An arginine on a helix of the target, a bacterial methylated-DNA--protein-cysteine methyltransferase, was the most distinctive residue of this site: it met acidic side chains and a stretch of backbone from the light chain of an antibody Fv. Nearby, a target loop offered an aspartate, threonines and an isoleucine. All structures and binding outcomes described here came from a structure prediction model, and none from an assay.

Target sequence: MLQQTFTEKVYRIVARIPEGKVMTYGQVAVLAGSAGAARAVGMCMKNNPDTTIVPCHRVVASNGDLTGYSGGQGVKTKKEKLLSEGVIFDGERVDLDESQWTIE

Starting Fv: VH: EVQLVESGGGLVQPGGSLKLSCAASGFTFSRYFMNWVRQAPGKGLEWVARIAAKTYTYDTYYADSVKDRFTISRDDSKNTAYLQMNNLKTEDTAVYYCARLETSGLEGIEYWGQGTLVTVSS VL: QTVVTQEPSLTVSPGGTVTLTCGSSTGSVEKFPISNWVQQKPGQAPRGLIGSDDIRFSGTPARFSGSLLGGKAALTLSGVQPEDEAEYYCLLLGIGTFVFGGGTKLTVL

A model of the two together, with the target as the first chain:
Amino acid sequence: MLQQTFTEKVYRIVARIPEGKVMTYGQVAVLAGSAGAARAVGMCMKNNPDTTIVPCHRVVASNGDLTGYSGGQGVKTKKEKLLSEGVIFDGERVDLDESQWTIE
Amino acid sequence: EVQLVESGGGLVQPGGSLKLSCAASGFTFSRYFMNWVRQAPGKGLEWVARIAAKTYTYDTYYADSVKDRFTISRDDSKNTAYLQMNNLKTEDTAVYYCARLETSGLEGIEYWGQGTLVTVSS
Amino acid sequence: QTVVTQEPSLTVSPGGTVTLTCGSSTGSVEKFPISNWVQQKPGQAPRGLIGSDDIRFSGTPARFSGSLLGGKAALTLSGVQPEDEAEYYCLLLGIGTFVFGGGTKLTVL
């Protein structure tokens, strides 16, 4: 029986983040079964070949910072996508109290 | 009420061209990804193409069977998606459906049009 | 090229329970980010039933449930009604491409 890879788990988790919400890299790492693997989640987002199915722009740092984004104009494009989706910002950071998605 | 209405189907000879339209209403069209799916007579569903929303720079994706012959596009000011079909083959004969991809974390295709028939025959 | 396989046909009595399955030729269905289910009644356009593996769309009756079982997607109908006679397609949303299964024709007798 082939096991699901960490990358596949990450992609399935991120694919479910609603428009207008975000998760942190650490939150995704926990859900993917590898607490403390936030950097590995970041690499999965960097290497993501299809952002329309896996919306990697909806994954942000634990303080709401838009860290890296390889699409378009980088962080500017990430912010534009999140704003267009209704994500709430406090300056240059996502307001996690308003926009962080928690699976309950 | 979400509505999708396809038009532009008809009879065409092999090697010909046809452009399908999908008129959308009842939702904010510009926020959704749109798909074309086809069904040959008596056969199952086959995904053809999709086009993303503006914030995804209208990125397009195609099934291998239609790549380089078909072009999906959209005009958000008209709430309309299109499928330009060139160099048509008899195996392209199908009912063509327009379908909306759900984007709010509930991923899948919920809403479909009624379809438009394309017949490619000598 | 990924082939998505479903039972060609199944029969169930009214009030009965049936499970339709959907497998991928390349391994576990979970290699795809999302699976979903589509219903097509005879002579009609399709409609979506289940998104994100297991979440019913708003018009989907509660007797329909989606799940992932043993590397396959599954659609379970509990308390089947005569109007459930239809063809059911699983749809796997992949990176770059979407792939339909061949469809299951459900007969209610």
């Amino acid at each position: 029986m082939l096991q699901q890879t960490f990358t596949e788990k990450v992609y399935r988790i991120v694919a479910r983040i609603p428009e207008g919400k975000v998760m942190t890299y650490g939150q995704v790492a926990v859900l993917a079964g590898s607490a403390g693997a936030a950097r590995a989640v970041g690499m999965c987002m960097k290497n993501n070949p299809d952002t329309t199915i896996v919306p990697c722009h909806r994954v942000v740092a634990s303080n709401g910072d838009l860290t890296g984004y390889s699409g378009g104009q980088g962080v500017k494009t990430k912010k534009e996508k999140l704003l267009s989706e209704g994500v709430i910002f406090d300056g240059e950071r996502v307001d996690l109290d308003e926009s962080q998605w928690t699976i309950e | 009420e979400v509505q999708l209405v396809e038009s532009g189907g008809g009879l065409v000879q092999p090697g010909g061209s046809l452009k399908l339209s999908c008129a959308a209403s009842g939702f904010t069209f510009s926020r959704y990804f749109m798909n074309w799916v086809r069904q040959a007579p008596g056969k199952g569903l086959e995904w053809v193409a999709r086009i993303a929303a503006k914030t995804y720079t209208y990125d397009t994706y195609y099934a291998d069977s239609v790549k380089d012959r078909f072009t999906i596009s959209r005009d958000d000011s008209k709430n309309t998606a299109y499928l330009q079909m060139n160099n048509l083959k008899t195996e392209d004969t199908a009912v063509y459906y327009c379908a909306r991809l759900e984007t709010s974390g509930l991923e899948g295709i919920e809403y479909w049009g009624q379809g438009t028939l394309v017949t490619v025959s000598s | 090229q990924t082939v998505v396989t479903q039972e060609p046909s199944l029969t169930v009595s009214p009030g009965g329970t049936v499970t339709l399955t959907c497998g991928s030729s390349t391994g576990s269905v979970e290699k795809f980010p999302i699976s979903n289910w589509v219903q097509q009644k005879p002579g009609q356009a399709p409609r979506g039933l289940i998104g994100s593996d297991d979440i019913r769309f708003s018009g989907t009756p509660a007797r329909f449930s989606g799940s992932l079982l043993g590397g396959k997607a599954a659609l379970t109908l509990s308390g089947v009604q005569p109007e459930d006679e239809a063809e059911y397609y699983c749809l796997l949303l992949g990176i770059g491409t979407f792939v339909f299964g061949g469809g299951t024709k459900l007969t209610v007798l």

Numbering ran sequentially along each chain and followed no antibody scheme. Residues marked heavy or light belonged to the binder, and all others to the target. Each step was compared with the parent sequence, meaning the best design up to that point.

## Step 1: light Ile95

Swapping light isoleucine 95 to leucine greatly increased predicted affinity over the parent sequence. In CDR-L3, the isoleucine had rested against target Pro49 and Asp50, and leucine kept these while also reaching Tyr11 and Ile53. Moving the branch one carbon outward probably suited this largely nonpolar patch. Elsewhere, heavy Ser104 gained a backbone hydrogen bond with Glu19, and light Pro33 met Val54. The swap was carried forward.

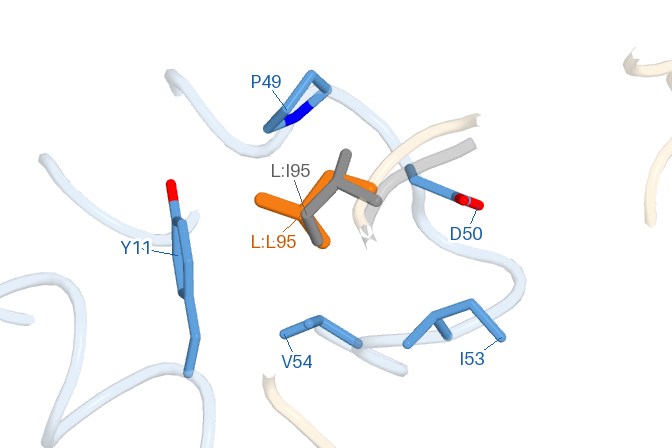
Light isoleucine 95 to leucine, with the old side chain in gray, the new one in orange, and target Tyr11, Pro49, Asp50, Ile53 and Val54 in blue. Only one of the repeated predictions is pictured each time, with dashes for its possible hydrogen bonds; only those that persist from model to model count as bonds in the text.

## Step 2: heavy Arg31

Given heavy arginine 31 to asparagine, the variant was expected to fall far short of the parent sequence in binding. The CDR-H1 arginine had formed a salt bridge with target Glu19, which a short, neutral amide could not replace. That loss was a plausible cause, although the variant could not be placed reliably on the target. Arginine stayed.

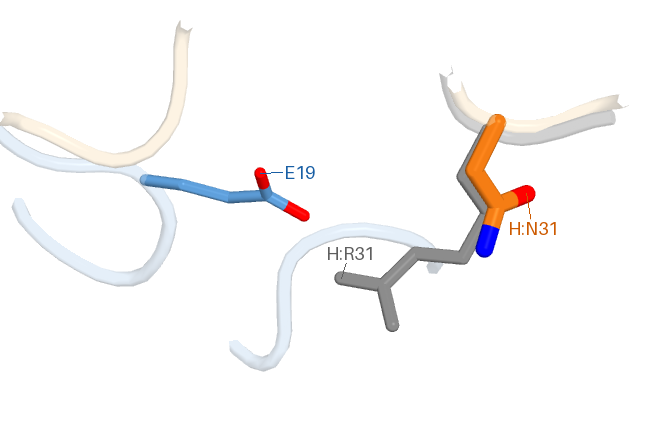
Heavy arginine 31 to asparagine, beside target Glu19.

## Step 3: heavy Arg50 and Ser104, light Pro33

Heavy arginine 50 to lysine, heavy serine 104 to valine and light proline 33 to glutamine yielded a binder predicted to grip far less firmly than the parent sequence. Heavy Arg50 had paired with target Asp50, hydrogen-bonded to Thr52 and leaned on Ile53. Heavy Ser104 had held Glu19, while light Pro33 lay against Ile53 and Val54 and bonded through its backbone to Arg12. The new pose was too uncertain to read, and no single swap could be blamed. All were dropped.

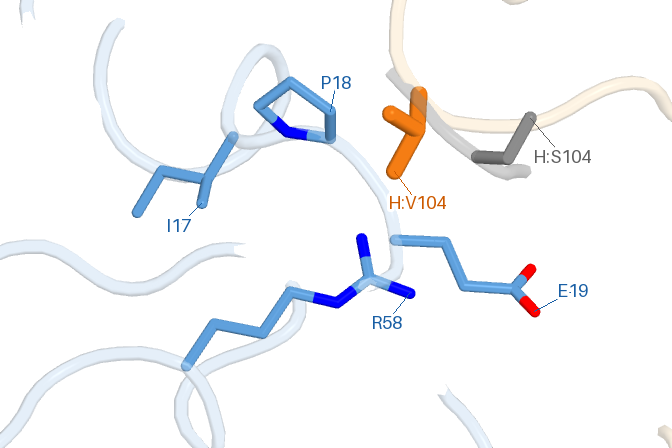
Heavy serine 104 to valine, with the variant laid onto the earlier pose near target Ile17, Pro18, Glu19 and Arg58.

## Step 4: light Gly27

After the swap of light glycine 27 to tryptophan, computed affinity fell steeply from that of the parent sequence. Glycine had grazed target Leu2, whereas tryptophan found no lasting partner. Light Glu30 lost its contact with Arg12, light Lys31 its salt bridge with Glu8, and heavy Ser104 its backbone bond with Glu19. The bulky ring may have disturbed the shape of CDR-L1. Glycine was retained.

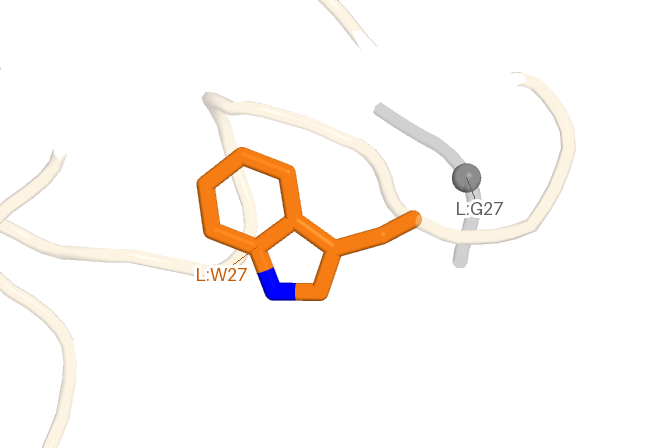
Light glycine 27 to tryptophan, with the old binder laid onto the new pose and no target residue near enough to draw.

## Step 5: heavy Phe33

With heavy phenylalanine 33 to leucine, the variant was expected to surpass the parent sequence in binding. Either side chain sat against target Thr52 from CDR-H1. Target Arg16 traded a hydrogen bond with the backbone of light Ser52 for one with light Pro33, while heavy Arg50 left Ile53 and heavy Tyr61 lost its hydrogen bond to Asp50. These mixed changes did not clearly explain the gain. Leucine joined the parent sequence.

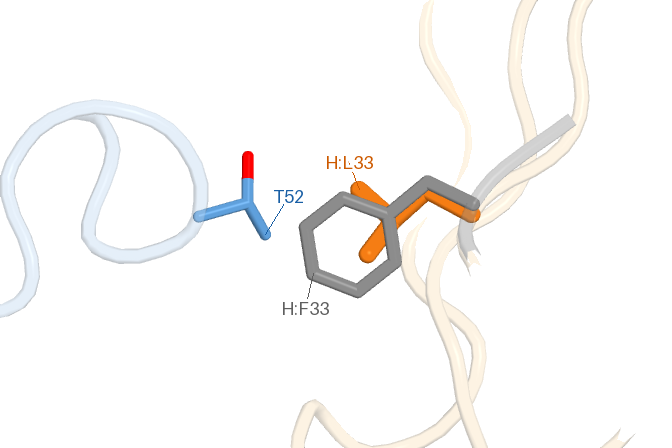
Heavy phenylalanine 33 to leucine, next to target Thr52.

## Step 6: heavy Leu101

Heavy leucine 101 to phenylalanine gave a binder modelled to hold the target less firmly than the parent sequence did. The CDR-H3 leucine had only brushed target Ile53, and the ring made fuller contact. Heavy Arg50 also returned to Ile53 and light Lys31 bonded to the Gln3 backbone, but heavy Ser104 lost its backbone bond with Glu19. Accommodating the ring may have cost more than the packing repaid. The parent sequence was unchanged.

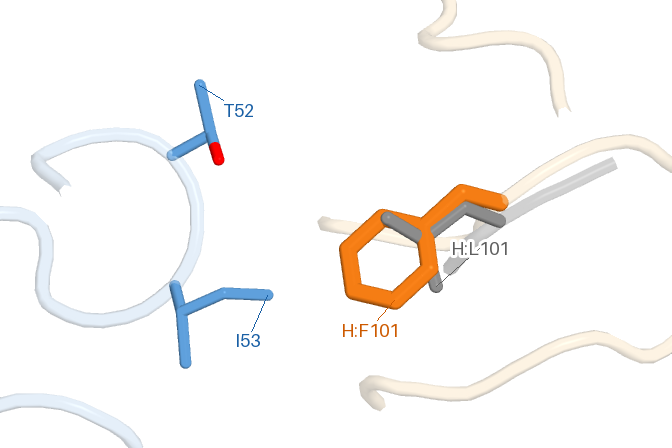
Heavy leucine 101 to phenylalanine, with target Thr52 and Ile53.

## Step 7: heavy Ala52

Predicted affinity decreased relative to the parent sequence following heavy alanine 52 to asparagine. Both residues merely skimmed target Thr52 from CDR-H2, so the effect was probably indirect. Heavy Tyr61 came away from Asp50 and light Leu95 from Ile53, while Arg16 exchanged light Pro33 for light Ser52 and light Asp54. Alanine was kept.

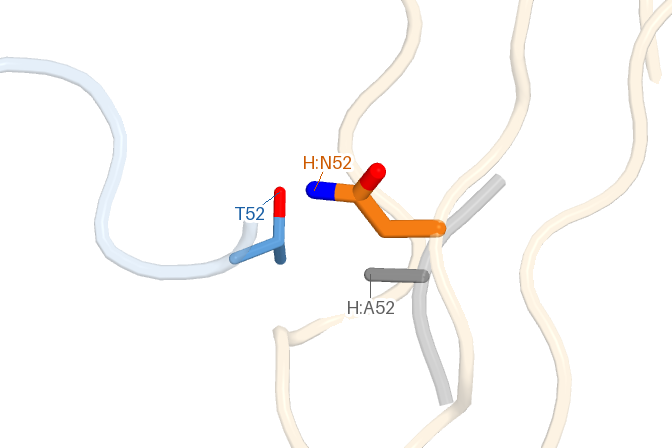
Heavy alanine 52 to asparagine, near target Thr52.

## Step 8: heavy Leu101, light Ile34 and Leu93

Given heavy leucine 101 to phenylalanine, light isoleucine 34 to tyrosine and light leucine 93 to isoleucine, the variant was expected to bind better than the parent sequence. Light Tyr34 in CDR-L1 kept the old contact with target Ala15, added a hydrogen bond to its backbone, and reached Arg16 and Ile53. Heavy Phe101 and light Ile93 settled against Ile53, which the leucines had scarcely reached. Among other changes, light Ser28 gained a backbone bond with Leu2, and heavy Ser104 let go of Glu19.

Closer enclosure of Ile53 was a plausible reason. Since heavy Phe101 had been unfavorable alone, the gain apparently needed one or both light swaps. All three were carried forward.

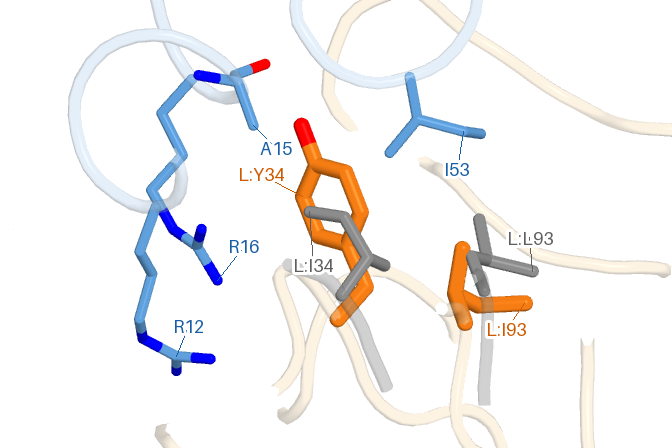
Light isoleucine 34 to tyrosine and light leucine 93 to isoleucine, with target Arg12, Ala15, Arg16 and Ile53.

## Step 9: light Asp53

Light aspartate 53 to tyrosine produced a much weaker predicted grip than that of the parent sequence. The CDR-L2 carboxylate had formed salt bridges with target Arg12 and Arg16, whereas tyrosine simply lay against Arg16. Light Ser28 and light Lys31 also lost bonds to Leu2 and Gln3. The arginines seemed to need a countercharge more than a ring, and aspartate stayed.

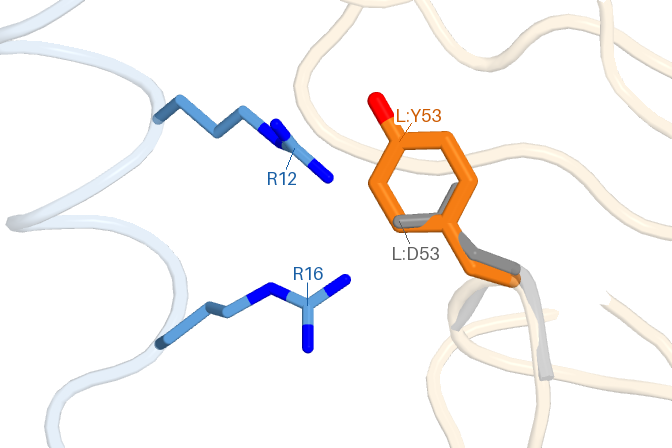
Light aspartate 53 to tyrosine, beside target Arg12 and Arg16.

## Step 10: heavy Thr57, light Lys31 and Tyr34

Following heavy threonine 57 to aspartate, light lysine 31 to threonine and light tyrosine 34 to phenylalanine, modelled affinity dropped below that of the parent sequence. Heavy position 57 had no stable target contact in either form. Light Thr31 still touched Glu8 but gave up the salt bridge, along with Gln3 and Gln4. Light Phe34 preserved the ring's packing but, lacking a hydroxyl, lost the bond to the Ala15 backbone. Either polar loss could have mattered, and the swaps were discarded together.

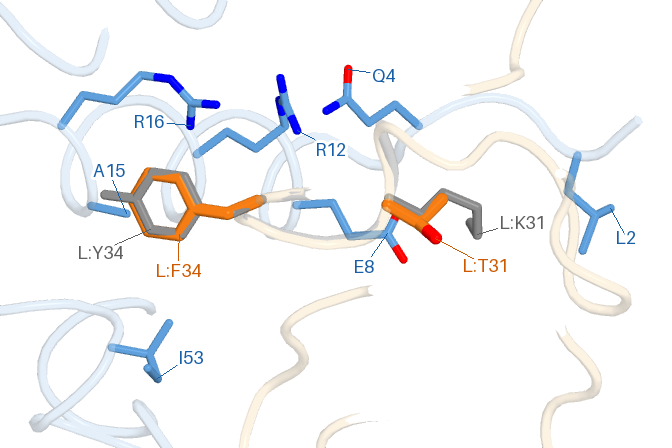
Light tyrosine 34 to phenylalanine and light lysine 31 to threonine, with target residues including Gln4, Glu8, Ala15, Arg16 and Ile53.

## Step 11: heavy Tyr56, light Thr26 and Gly96

With heavy tyrosine 56 to valine, light threonine 26 to serine and light glycine 96 to aspartate, the variant was expected to trail the parent sequence badly in binding. Heavy Tyr56 had covered target Thr51 and Thr52, and valine met Asp50 instead. Light position 26 remained at the fringe of Leu2. Light Asp96 lost glycine's backbone bond to Asp50, and heavy Arg50 and heavy Tyr61 lost hydrogen bonds to the same loop, despite gains elsewhere. Repulsion between the aspartates or loss of the ring could have contributed. None was kept.

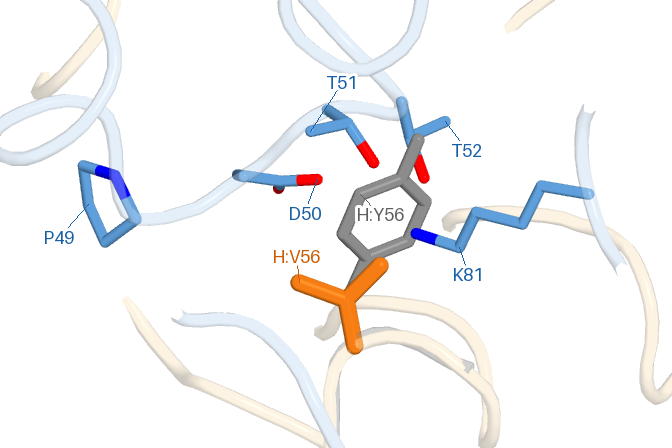
Heavy tyrosine 56 to valine, with the old binder laid onto the new pose near target Pro49, Asp50, Thr51, Thr52 and Lys81.

## Step 12: light Glu30

Light glutamate 30 to histidine yielded a binder computed to grip much less firmly than the parent sequence. Histidine still lay against target Gln4 and Arg12, but the backbone bond to Gln4 disappeared, as did neighboring CDR-L1 bonds to Leu2 and Gln3. Heavy Leu33 also left Thr52. A negative charge near Arg12 may have helped to position the loop. Glutamate remained.

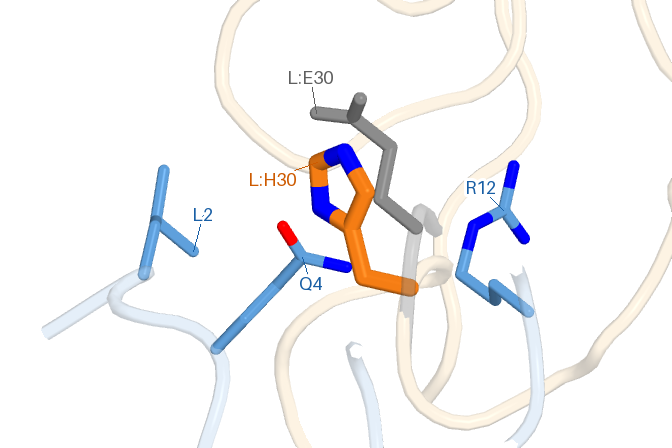
Light glutamate 30 to histidine, with target Leu2, Gln4 and Arg12.

## Step 13: light Phe98

Predicted affinity stayed about level with the parent sequence after light phenylalanine 98 to methionine. The CDR-L3 ring had rested on target Ile53, while methionine made no persistent contact. Heavy Arg50 picked up Ile53, perhaps compensating, but lost its hydrogen bond to Thr52. Phenylalanine was retained.

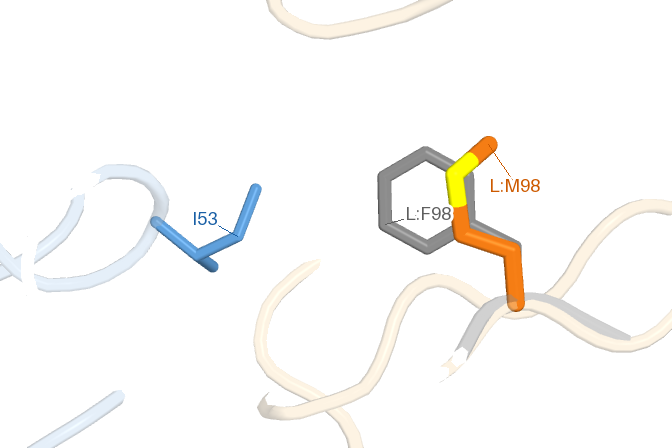
Light phenylalanine 98 to methionine, near target Ile53.

## Step 14: light Phe98 again

Given light phenylalanine 98 to tyrosine, the variant was expected to fall short of the parent sequence in binding. Contact with target Ile53 became marginal, although heavy Tyr56 reached His57 and heavy Ser104 bonded to Glu19. Because methionine had lost the Ile53 contact without penalty, a poorly accommodated hydroxyl seemed the likelier cause. The swap was dropped.

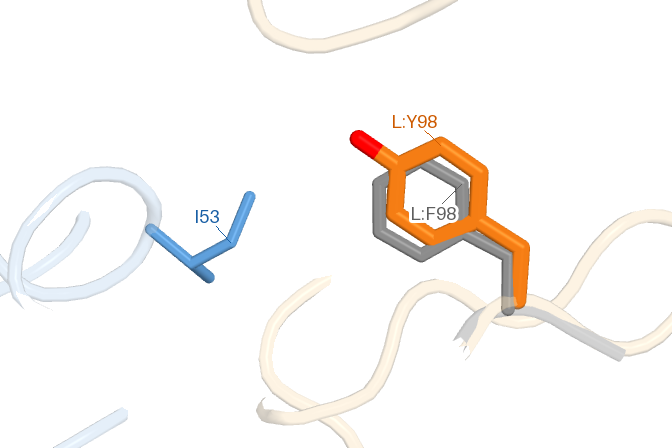
Light phenylalanine 98 to tyrosine, near target Ile53.

## Step 15: light Gly27, Lys31 and Phe32

Light glycine 27 to asparagine, light lysine 31 to arginine and light phenylalanine 32 to isoleucine gave a far looser predicted hold than the parent sequence had. Light Asn27 grazed target Glu8 in place of Met1 and Leu2. Light Arg31 touched Thr5 and Glu8 but, despite its charge, lacked lysine's salt bridge and its bond to Gln3. Light Ile32 kept the backbone bond to Arg12. Backbone bonds to Leu2 and Gln4 vanished, suggesting that the combination shifted CDR-L1 away from the target's N-terminus. None was carried forward.

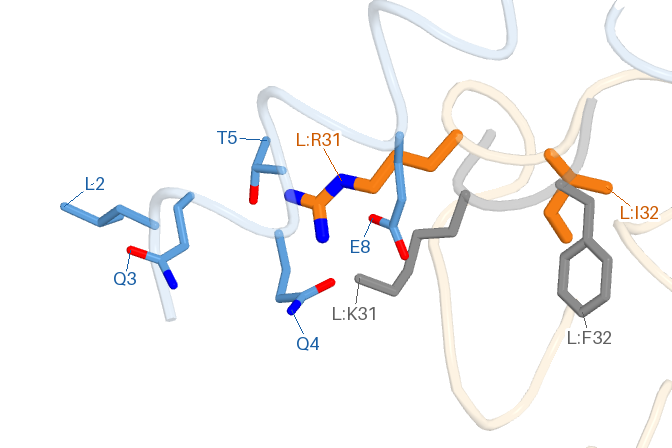
Light lysine 31 to arginine and light phenylalanine 32 to isoleucine, with target Leu2, Gln3, Gln4, Thr5 and Glu8.

## Step 16: light Gly94

Computed affinity decreased sharply from that of the parent sequence following light glycine 94 to valine. Glycine had made only glancing contact with target Asp50 and Ile53, and valine kept just the former. Light Glu30 came off Arg12, while heavy Tyr56 met His57 and light Lys31 met Leu2. The contacts did not explain so large a drop, though CDR-L3 may have needed glycine's small size or backbone freedom. Glycine stayed.

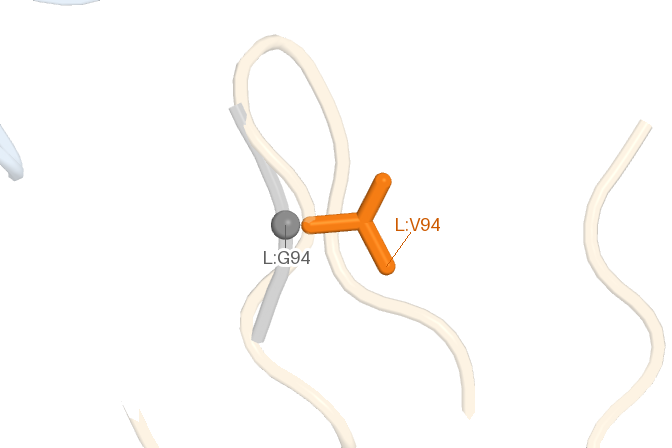
Light glycine 94 to valine, with no target residue close enough to draw.

## The resulting design

The best design overall came from step 8 and was predicted to bind far better than the start, with a confidently modelled interface. It carried heavy Leu33 and Phe101, and light Tyr34, Ile93 and Leu95.

Final Fv: VH: EVQLVESGGGLVQPGGSLKLSCAASGFTFSRYLMNWVRQAPGKGLEWVARIAAKTYTYDTYYADSVKDRFTISRDDSKNTAYLQMNNLKTEDTAVYYCARFETSGLEGIEYWGQGTLVTVSS VL: QTVVTQEPSLTVSPGGTVTLTCGSSTGSVEKFPYSNWVQQKPGQAPRGLIGSDDIRFSGTPARFSGSLLGGKAALTLSGVQPEDEAEYYCLLIGLGTFVFGGGTKLTVL

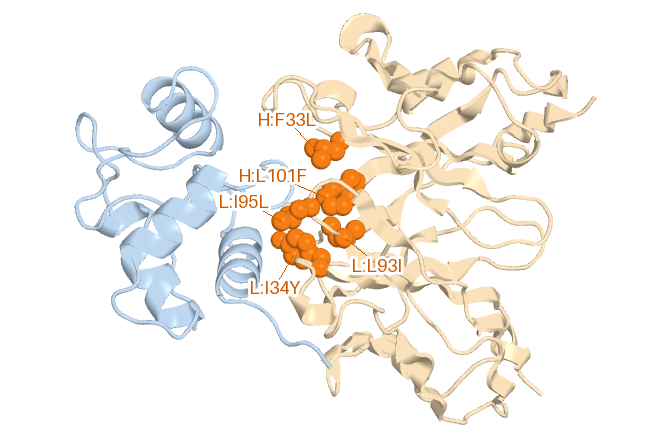
The whole final complex, with the target in pale blue, the binder in pale orange, and side chains that differed from the start as orange spheres.

## What the target wanted

The predictions favored acidic side chains at light Asp53 and light Glu30, facing the helix that bore target Arg12 and Arg16. They also favored heavy Arg31 over asparagine, although its salt bridge to Glu19 was not among the final contacts. Around target Thr52 and Ile53 they preferred well-fitted hydrophobic groups: light Leu95 and heavy Leu33 individually, and light Tyr34, light Ile93 and heavy Phe101 as a set. Support for light Lys31 at Glu8, and for heavy Arg50, heavy Tyr56 and light Gly96 along the Asp50 loop, came only from contacts and combined swaps.

The predictions argued against replacing those light-chain acids with rings, putting bulk at light Gly27 or light Gly94, and adding polar groups at heavy Ala52 or light Phe98. Extra packing alone did not ensure better predicted binding.